The target is a peptidyl-prolyl cis-trans isomerase from Betaproteobacteria.

Target sequence: MLCALAASVAQAQTPAAPAAPAAPAAQAAPAAPTTTATPAVAPPPPPMVVGSATPGPAAEQLIITDSKVGTGKEATTGATVYMHYTGWLYRPLAKNMHGKQFDSSIPRGEPLDFVLGAGRVIKGWDQGIQGMKVGGKRTLIIPSELAYGSRPSPGSGIPPNSALIFDVELMDVK

Starting minibinder sequence: MTPFARYIESLLDRLDAAELEDFLAEITAYFERNRDRMSRADRRAYYKYAFIIPSMAAERYLAAQ

This is the structural model for those sequences.
């Protein structure tokens, strides 16, 4: 398991920017008796596994909190947005609800750009970034079904069915 | 857009979830072999698509359920 898989997974984990920026190594460590590598064997456990966000008033468990409201151009569907971000596994009992950090654009110094609403990013981002204005900052708590669901990319370090928390900053809209 | 970025973009809409994962592994291996010789623009493109491809793969996997 460690060698052959490591070769493929290691390159997917690339050092500087885990490309599967979702997170470091997928811990769907199969053989590990741990934790259950495969709860999939059990009858469907409640989807609210330890560490999941409590459903909020936003119905589908996407929780959007503005920490700073921007004053610039508004991000709308179809625009190209430029975002700095940091993402962690969502752990509501941890300090600031931050579990393990799996990715950030900040150390690279370059924002991520993408067309908003085009399905180029997880649904929680396409939904949660709408209406931000340049200069704004948000925290997004994203349930797994609006993130990577039951099958995150191998080597991402995001366990199946993980809720995520992101801090995002809108740098520009074009 | 650099030729590297154009190549990646030309394939994204044609690949299913598993193919996107394989493609990500391929471009990541290319990045690791060549990062010291890649331009800043091409490294930026790699990081962009390293974020985008897993998101697209997740969406396509879920849509196929």
């Amino acid at each position: 398991m460690l060698c052959a898989l490591a070769a493929s997974v290691a390159q997917a984990q690339t050092p500087a920017a885990p490309a599967a920026p979702a997170a470091p190594a997928a811990q769907a460590a199969p053989a590990a008796p741990t934790t259950t590598a495969t709860p999939a064997v059990a009858p469907p456990p409640p989807p609210m596994v330890v560490g999941s966000a409590t459903p909020g008033p936003a119905a589908e468990q996407l929780i959007i909190t503005d920490s700073k409201v921007g004053t610039g151009k508004e991000a709308t569907t179809g625009a190209t947005v430029y975002m700095h971000y940091t993402g962690w596994l969502y752990r509501p009992l941890a300090k600031n609800m931050h579990g393990k950090q799996f990715d950030s654009s900040i150390p690279r110094g370059e924002p991520l750009d993408f067309v908003l609403g085009a399905g180029r990013v997880i649904k929680g981002w396409d939904q949660g970034i709408q209406g931000m204005k340049v200069g704004g900052k948000r925290t997004l708590i994203i349930p797994s079904e609006l993130a990577y669901g039951s099958r995150p990319s191998p080597g991402s370090g995001i366990p199946p069915n993980s809720a995520l928390i992101f801090d995002v900053e809108l740098m520009d809209v074009k | 857009m650099t030729p590297f970025a154009r190549y990646i973009e030309s394939l994204l809409d044609r690949l299913d979830a598993a193919e996107l994962e394989d493609f990500l592994a391929e471009i990541t291996a290319y990045f690791e072999r060549n990062r010291d010789r890649m331009s800043r623009a091409d490294r930026r493109a790699y990081y962009k698509y390293a974020f985008i491809i897993p998101s697209m793969a997740a969406e396509r996997y879920l849509a196929a359920q």

All structures and binding effects described here are computed predictions, not measurements made at the bench.

## Round 1: P54->S

Binder P54 lies in helix 3, and its contacts are unknown because the starting design has no reliable placement on the target. Predicted affinity for the P54->S variant goes up, and it becomes the template, the design that further mutations are made on. S54 only brushes target Y148 and S153, so the benefit probably comes from removing proline, which interrupts a helix's backbone hydrogen bonds.

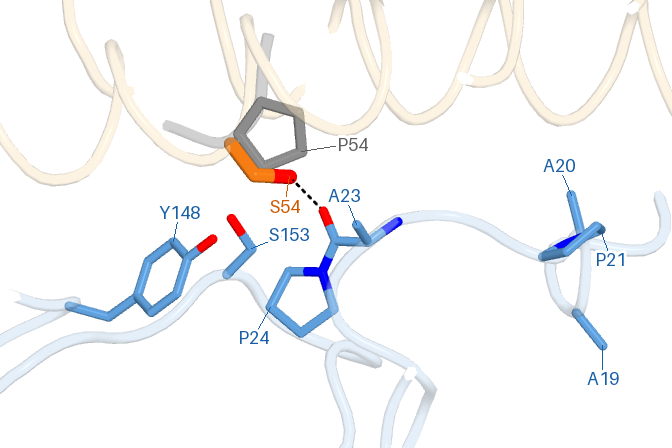
P54->S with target Y148 and S153, showing the old side chain in gray, the new one in orange and target residues in blue. These views use one predicted model apiece and draw its polar contacts as dashes; the text counts only contacts that most of the models share.

## Round 2: R35->Y and Y49->E

Binder R35, in helix 2, has no lasting target contact, while Y49, in helix 3, grazes target R120. Modelled binding under the pair is severely impaired, and the template stands. The variant cannot be placed reliably, and neither mutation can be blamed alone.

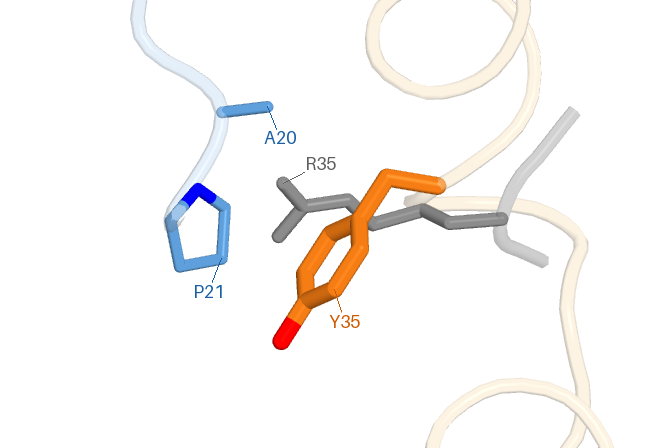
R35->Y, overlaid on the template's pose, with target A20 and P21.

## Round 3: I52->L and S54->P

In binder helix 3, I52 rests against target R120, and S54 lightly touches target Y148 and S153. For this variant, the interface is predicted to bind far worse, and both mutations are dropped. No dependable pose emerges. Round 1 makes the returning proline the likely culprit, though leucine's different branching may contribute.

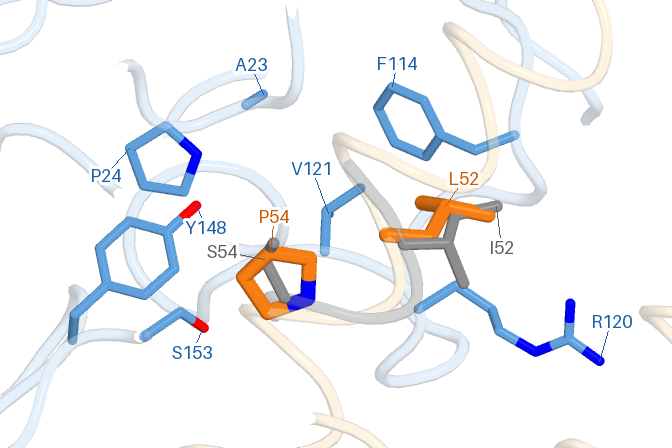
I52->L and S54->P, overlaid on the template's pose, with target R120, V121, Y148 and S153.

## Round 4: F51->W

Binder F51, in helix 3, nestles among target Y85, L112, V121 and W125. The F51->W variant is expected to lose a great deal of affinity, so F51 stays. Its placement is uncertain, plausibly because tryptophan's double ring is too large for this hydrophobic pocket.

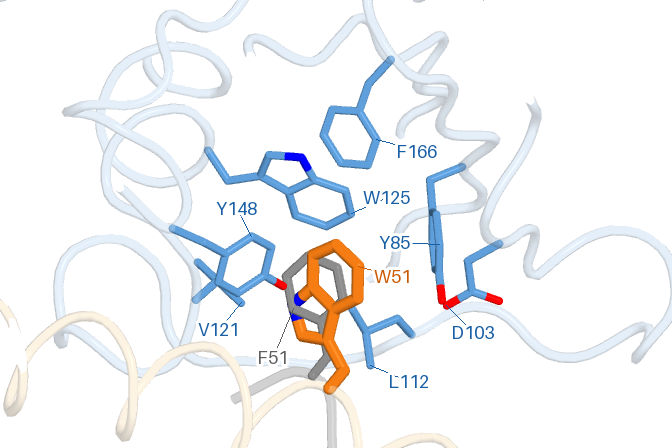
F51->W with target Y85, L112, V121 and W125.

## Round 5: F51->I

Binder F51, with its ring against target Y85, L112, V121 and W125, now changes to isoleucine. Predicted affinity goes down sharply, and F51 is retained. Again no trustworthy pose forms. With both a larger aromatic and a smaller branched side chain faring badly, the pocket seems to select for phenylalanine's shape as well as its hydrophobicity.

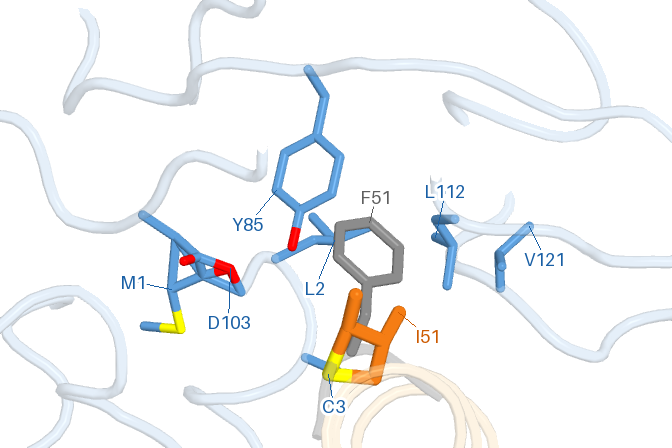
F51->I with target Y85, D103, L112 and V121.

## Round 6: E32->L

Binder E32, in helix 2, lies against target A17. Computed binding under E32->L is preserved, and the template is unchanged. The pose shifts, and L32 has no persistent partner, suggesting that the contact with A17 is worth little.

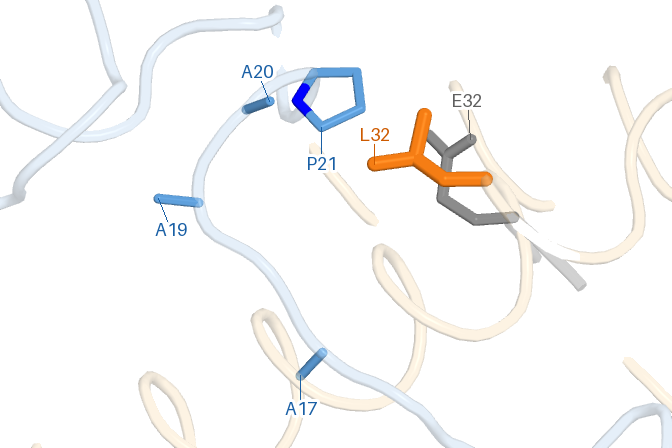
E32->L with target A17, A19, A20 and P21.

## Round 7: A58->V

Binder A58, in helix 3, sits against target Y148. For the A58->V variant, the modelled interface binds worse, so alanine stays. The binder no longer docks convincingly. Valine's two extra methyl groups may crowd the tyrosine, and its branched side chain also suits a helix less well.

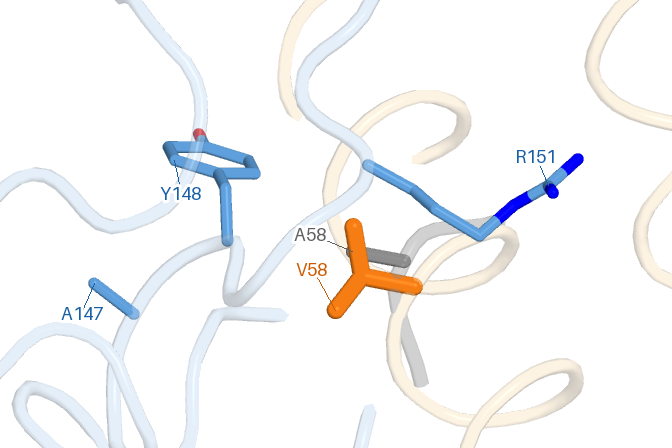
A58->V with target A147, Y148 and R151.

## Round 8: L12->W and Y47->W

Binder L12, in helix 1, skims target R120, and binder Y47, in helix 3, leans on target R108. The variant is predicted to lose affinity and is set aside. It has no reliable pose. Either tryptophan could be too bulky, but their effects cannot be separated.

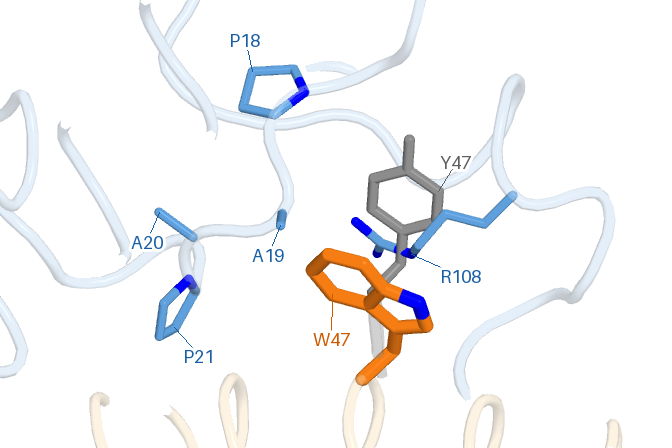
Y47->W with target R108 and P18 through P21.

## Round 9: A50->V

Binder A50, in helix 3, makes no sustained contact with the target. Predicted affinity for A50->V stays about the same, and the template keeps alanine. The pose shifts, but V50 also finds no partner, which may be why valine is tolerated here and not at binder position 58.

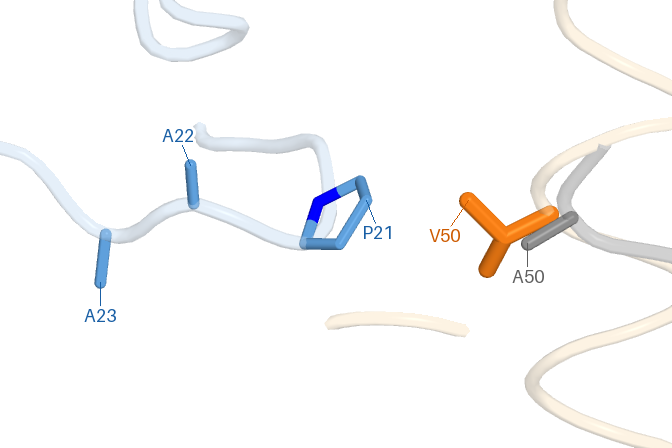
A50->V with target P21, A22 and A23.

## Round 10: K48->M

Binder K48, in helix 3, lies along target L112 and D113 and forms a salt bridge with the latter. Predicted binding under K48->M is greatly impaired, so lysine stays. The variant's position on the target is unresolved. Methionine offers a similarly long side chain without the charge, pointing to the salt bridge as the important loss.

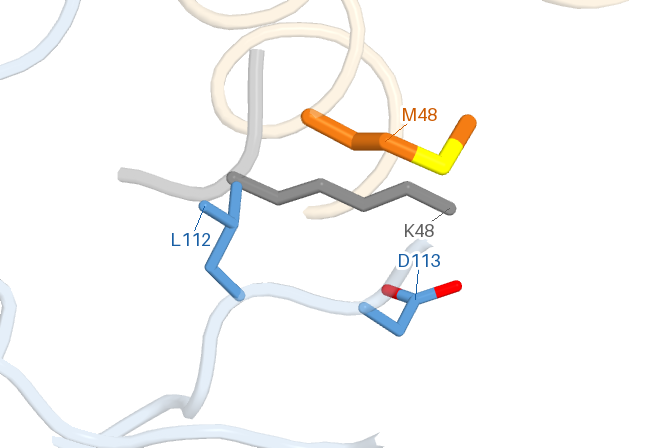
K48->M with target L112 and D113.

## Round 11: T28->V

Binder T28, in helix 2, contacts target P18 and A20. For the T28->V variant, the computed interface binds about as well, and the mutation is not kept. In a shifted pose, V28 meets target A22 instead. One small nonpolar contact apparently substitutes for the others.

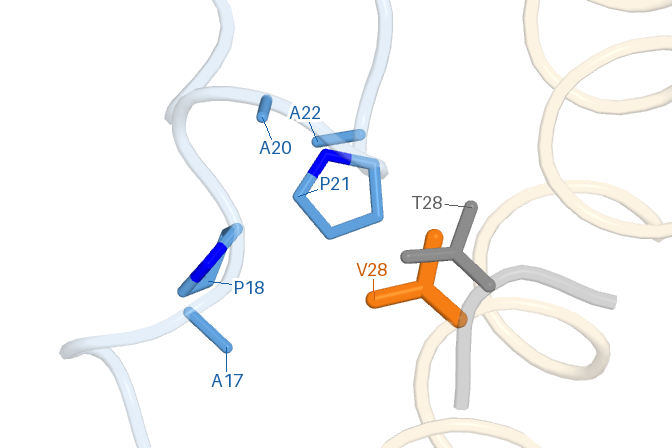
T28->V with target P18, A20 and A22.

## Round 12: E26->L

Binder E26, in helix 2, has no regular partner on the target. The E26->L variant is expected to gain affinity and becomes the template. The binder takes a different pose, with L26 against target P18 and P21. Leucine likely suits these nonpolar rings better than a charged glutamate, although the gain may also reflect the wider rearrangement.

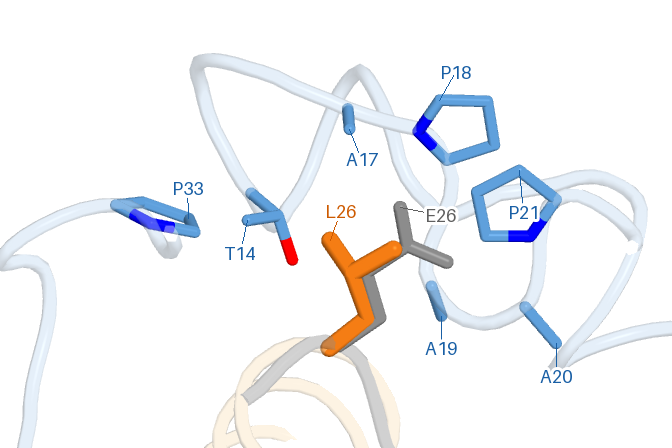
E26->L with target P18 and P21, the previous binder overlaid on the new pose.

## Round 13: A50->S

Binder A50, in helix 3, still lacks a stable target contact. Predicted affinity for A50->S is essentially unchanged, and the template stands. S50 stays unengaged, while a shift in pose brings binder E59 against target K123. Tolerance of both serine and valine suggests that position 50 contributes little.

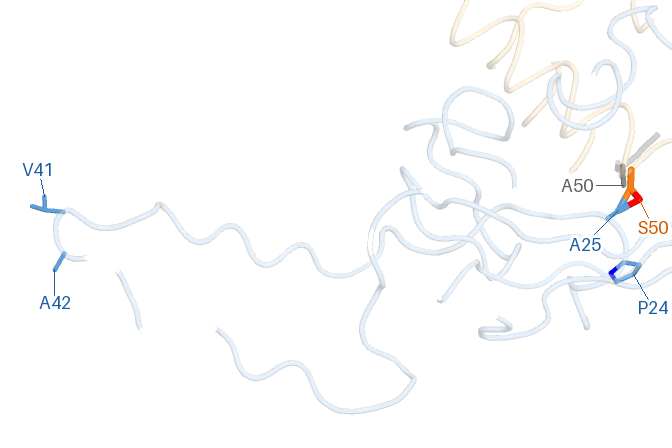
A50->S with target P24, A25, V41 and A42.

## Round 14: D22->E

Binder D22, in helix 2, does not consistently touch the target. Modelled binding under D22->E is preserved, and the mutation is not carried forward. The pose shifts, but E22 gains no contact, so lengthening the acidic side chain seems to matter little.

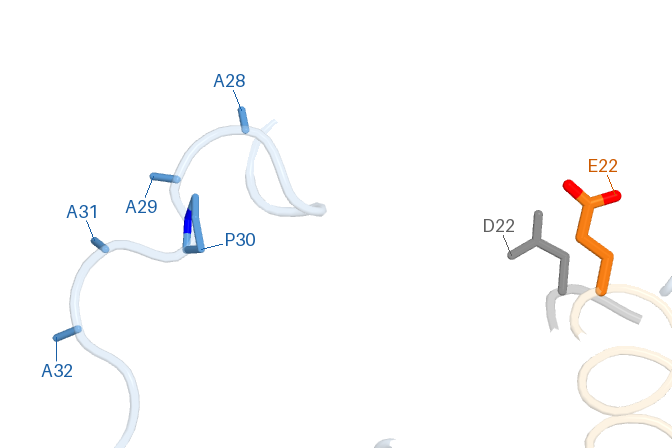
D22->E with target A28 through A32.

## Round 15: D22->G and L62->Q

Binder D22 has no steady partner, while L62, near the end of helix 3, rests on target G149. For this variant, the interface is predicted to bind better, and both mutations enter the template.

G22 remains unengaged, and Q62 lightly touches target K123, S144, E145, A147, Y148 and G149. As the pose shifts, binder R40 gains a salt bridge with target E110, and binder S54 loses a backbone hydrogen bond to target R151. Glutamine may suit the polar groups of the target loop better than leucine, but neither mutation is tested alone.

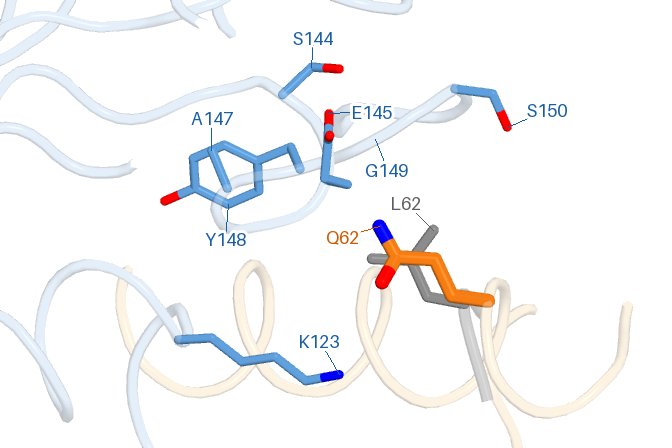
L62->Q with target K123, S144, E145 and A147 through S150.

## Round 16: L12->M

Binder L12, in helix 1, makes only glancing contact with target R120. The L12->M variant is predicted to lose affinity, so leucine stays. M12 presses more fully against R120 in a different pose, so its contacts do not explain the loss.

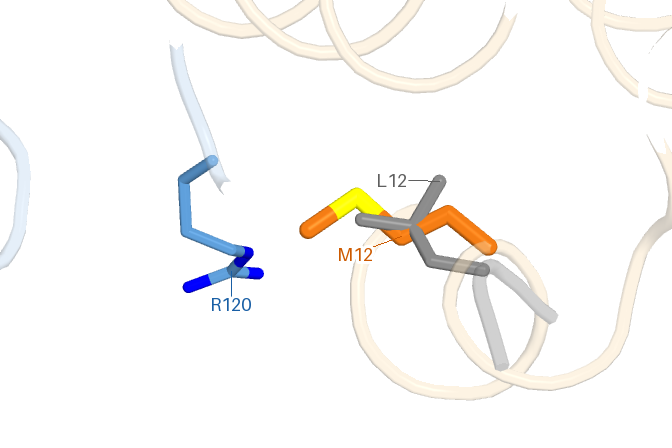
L12->M with target R120.

## Round 17: E21->Q

Binder E21, in helix 2, forms a salt bridge with target R151. Predicted affinity for E21->Q goes down, and glutamate is retained. The pose shifts, and Q21 still reaches R151 through a hydrogen bond. Since the two side chains are nearly the same size, the missing charge is the likely cause.

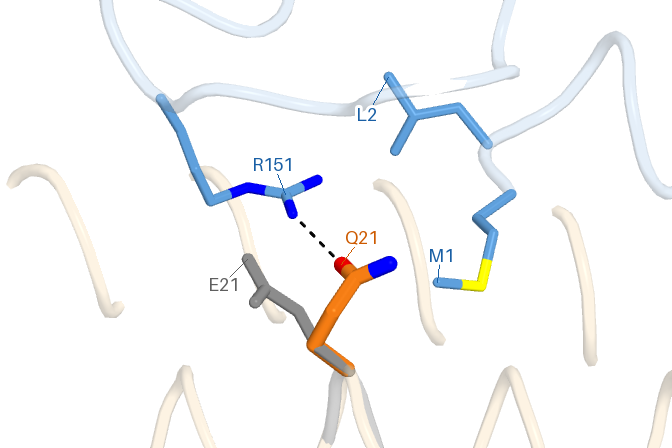
E21->Q with target R151, the previous binder overlaid on the new pose.

## Round 18: E59->R

Binder E59, in helix 3, lies against target K123. Computed binding under E59->R is improved, and the variant becomes the template. In a shifted pose, R59 contacts target G119 and K123, donates a hydrogen bond to the backbone of target V121, and forms a salt bridge with target D126. The nearby lysine might suggest an acidic partner, but arginine probably does better by reaching both a backbone carbonyl and the aspartate.

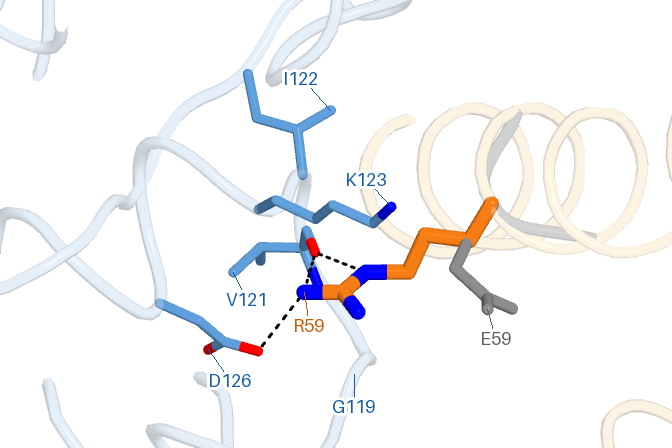
E59->R with target G119, V121, K123 and D126, the previous binder overlaid on the new pose.

## The final design

The best design is the round 18 template, carrying D22->G, E26->L, P54->S, E59->R and L62->Q. It is predicted to bind far better than the starting design, and its interface is modelled with confidence.

Final sequence: MTPFARYIESLLDRLDAAELEGFLALITAYFERNRDRMSRADRRAYYKYAFIISSMAARRYQAAQ

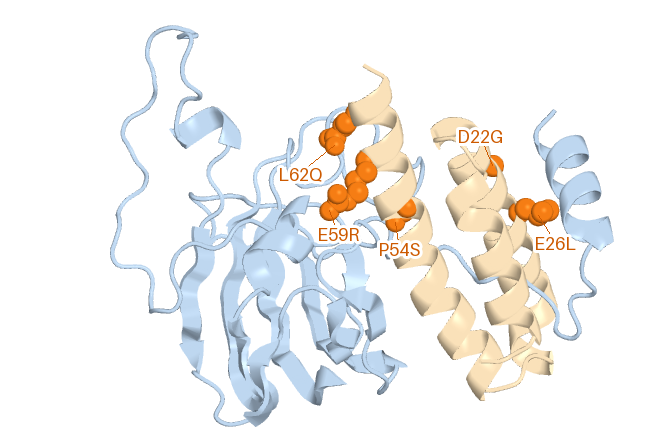
The whole final complex, with the target in pale blue, the binder in pale orange and side chains that differ from the start as orange spheres.

## What this target wants from a binder

The predictions favor an interface carried mainly by binder helix 3, with phenylalanine at position 51 in the pocket of target Y85, L112, V121 and W125. Around it they favor matched charges on the binder: K48 for target D113, R59 for target D126 and, from helix 2, E21 for target R151. A small alanine is preferred at binder position 58, against target Y148.

Leucine is favored at binder positions 12 and 26, though neither is among the main final contacts. Binder Q62 ends up hydrogen-bonded to the backbone of target E145, but its benefit is seen only together with G22.

Other contacts in the final model are never tested individually. Binder E9 and R44 form salt bridges with target R120 and E110, respectively, and binder S55 hydrogen-bonds to the backbone of target I122. Binder I52 and M56 lie against target R120, while binder Y7, Y47 and Y61 meet target P15, R108 and R151, in that order.

On the binder, the predictions argue against proline at 54, tryptophan or isoleucine at 51, valine at 58, methionine at 12, and removing the charge at 21 or 48.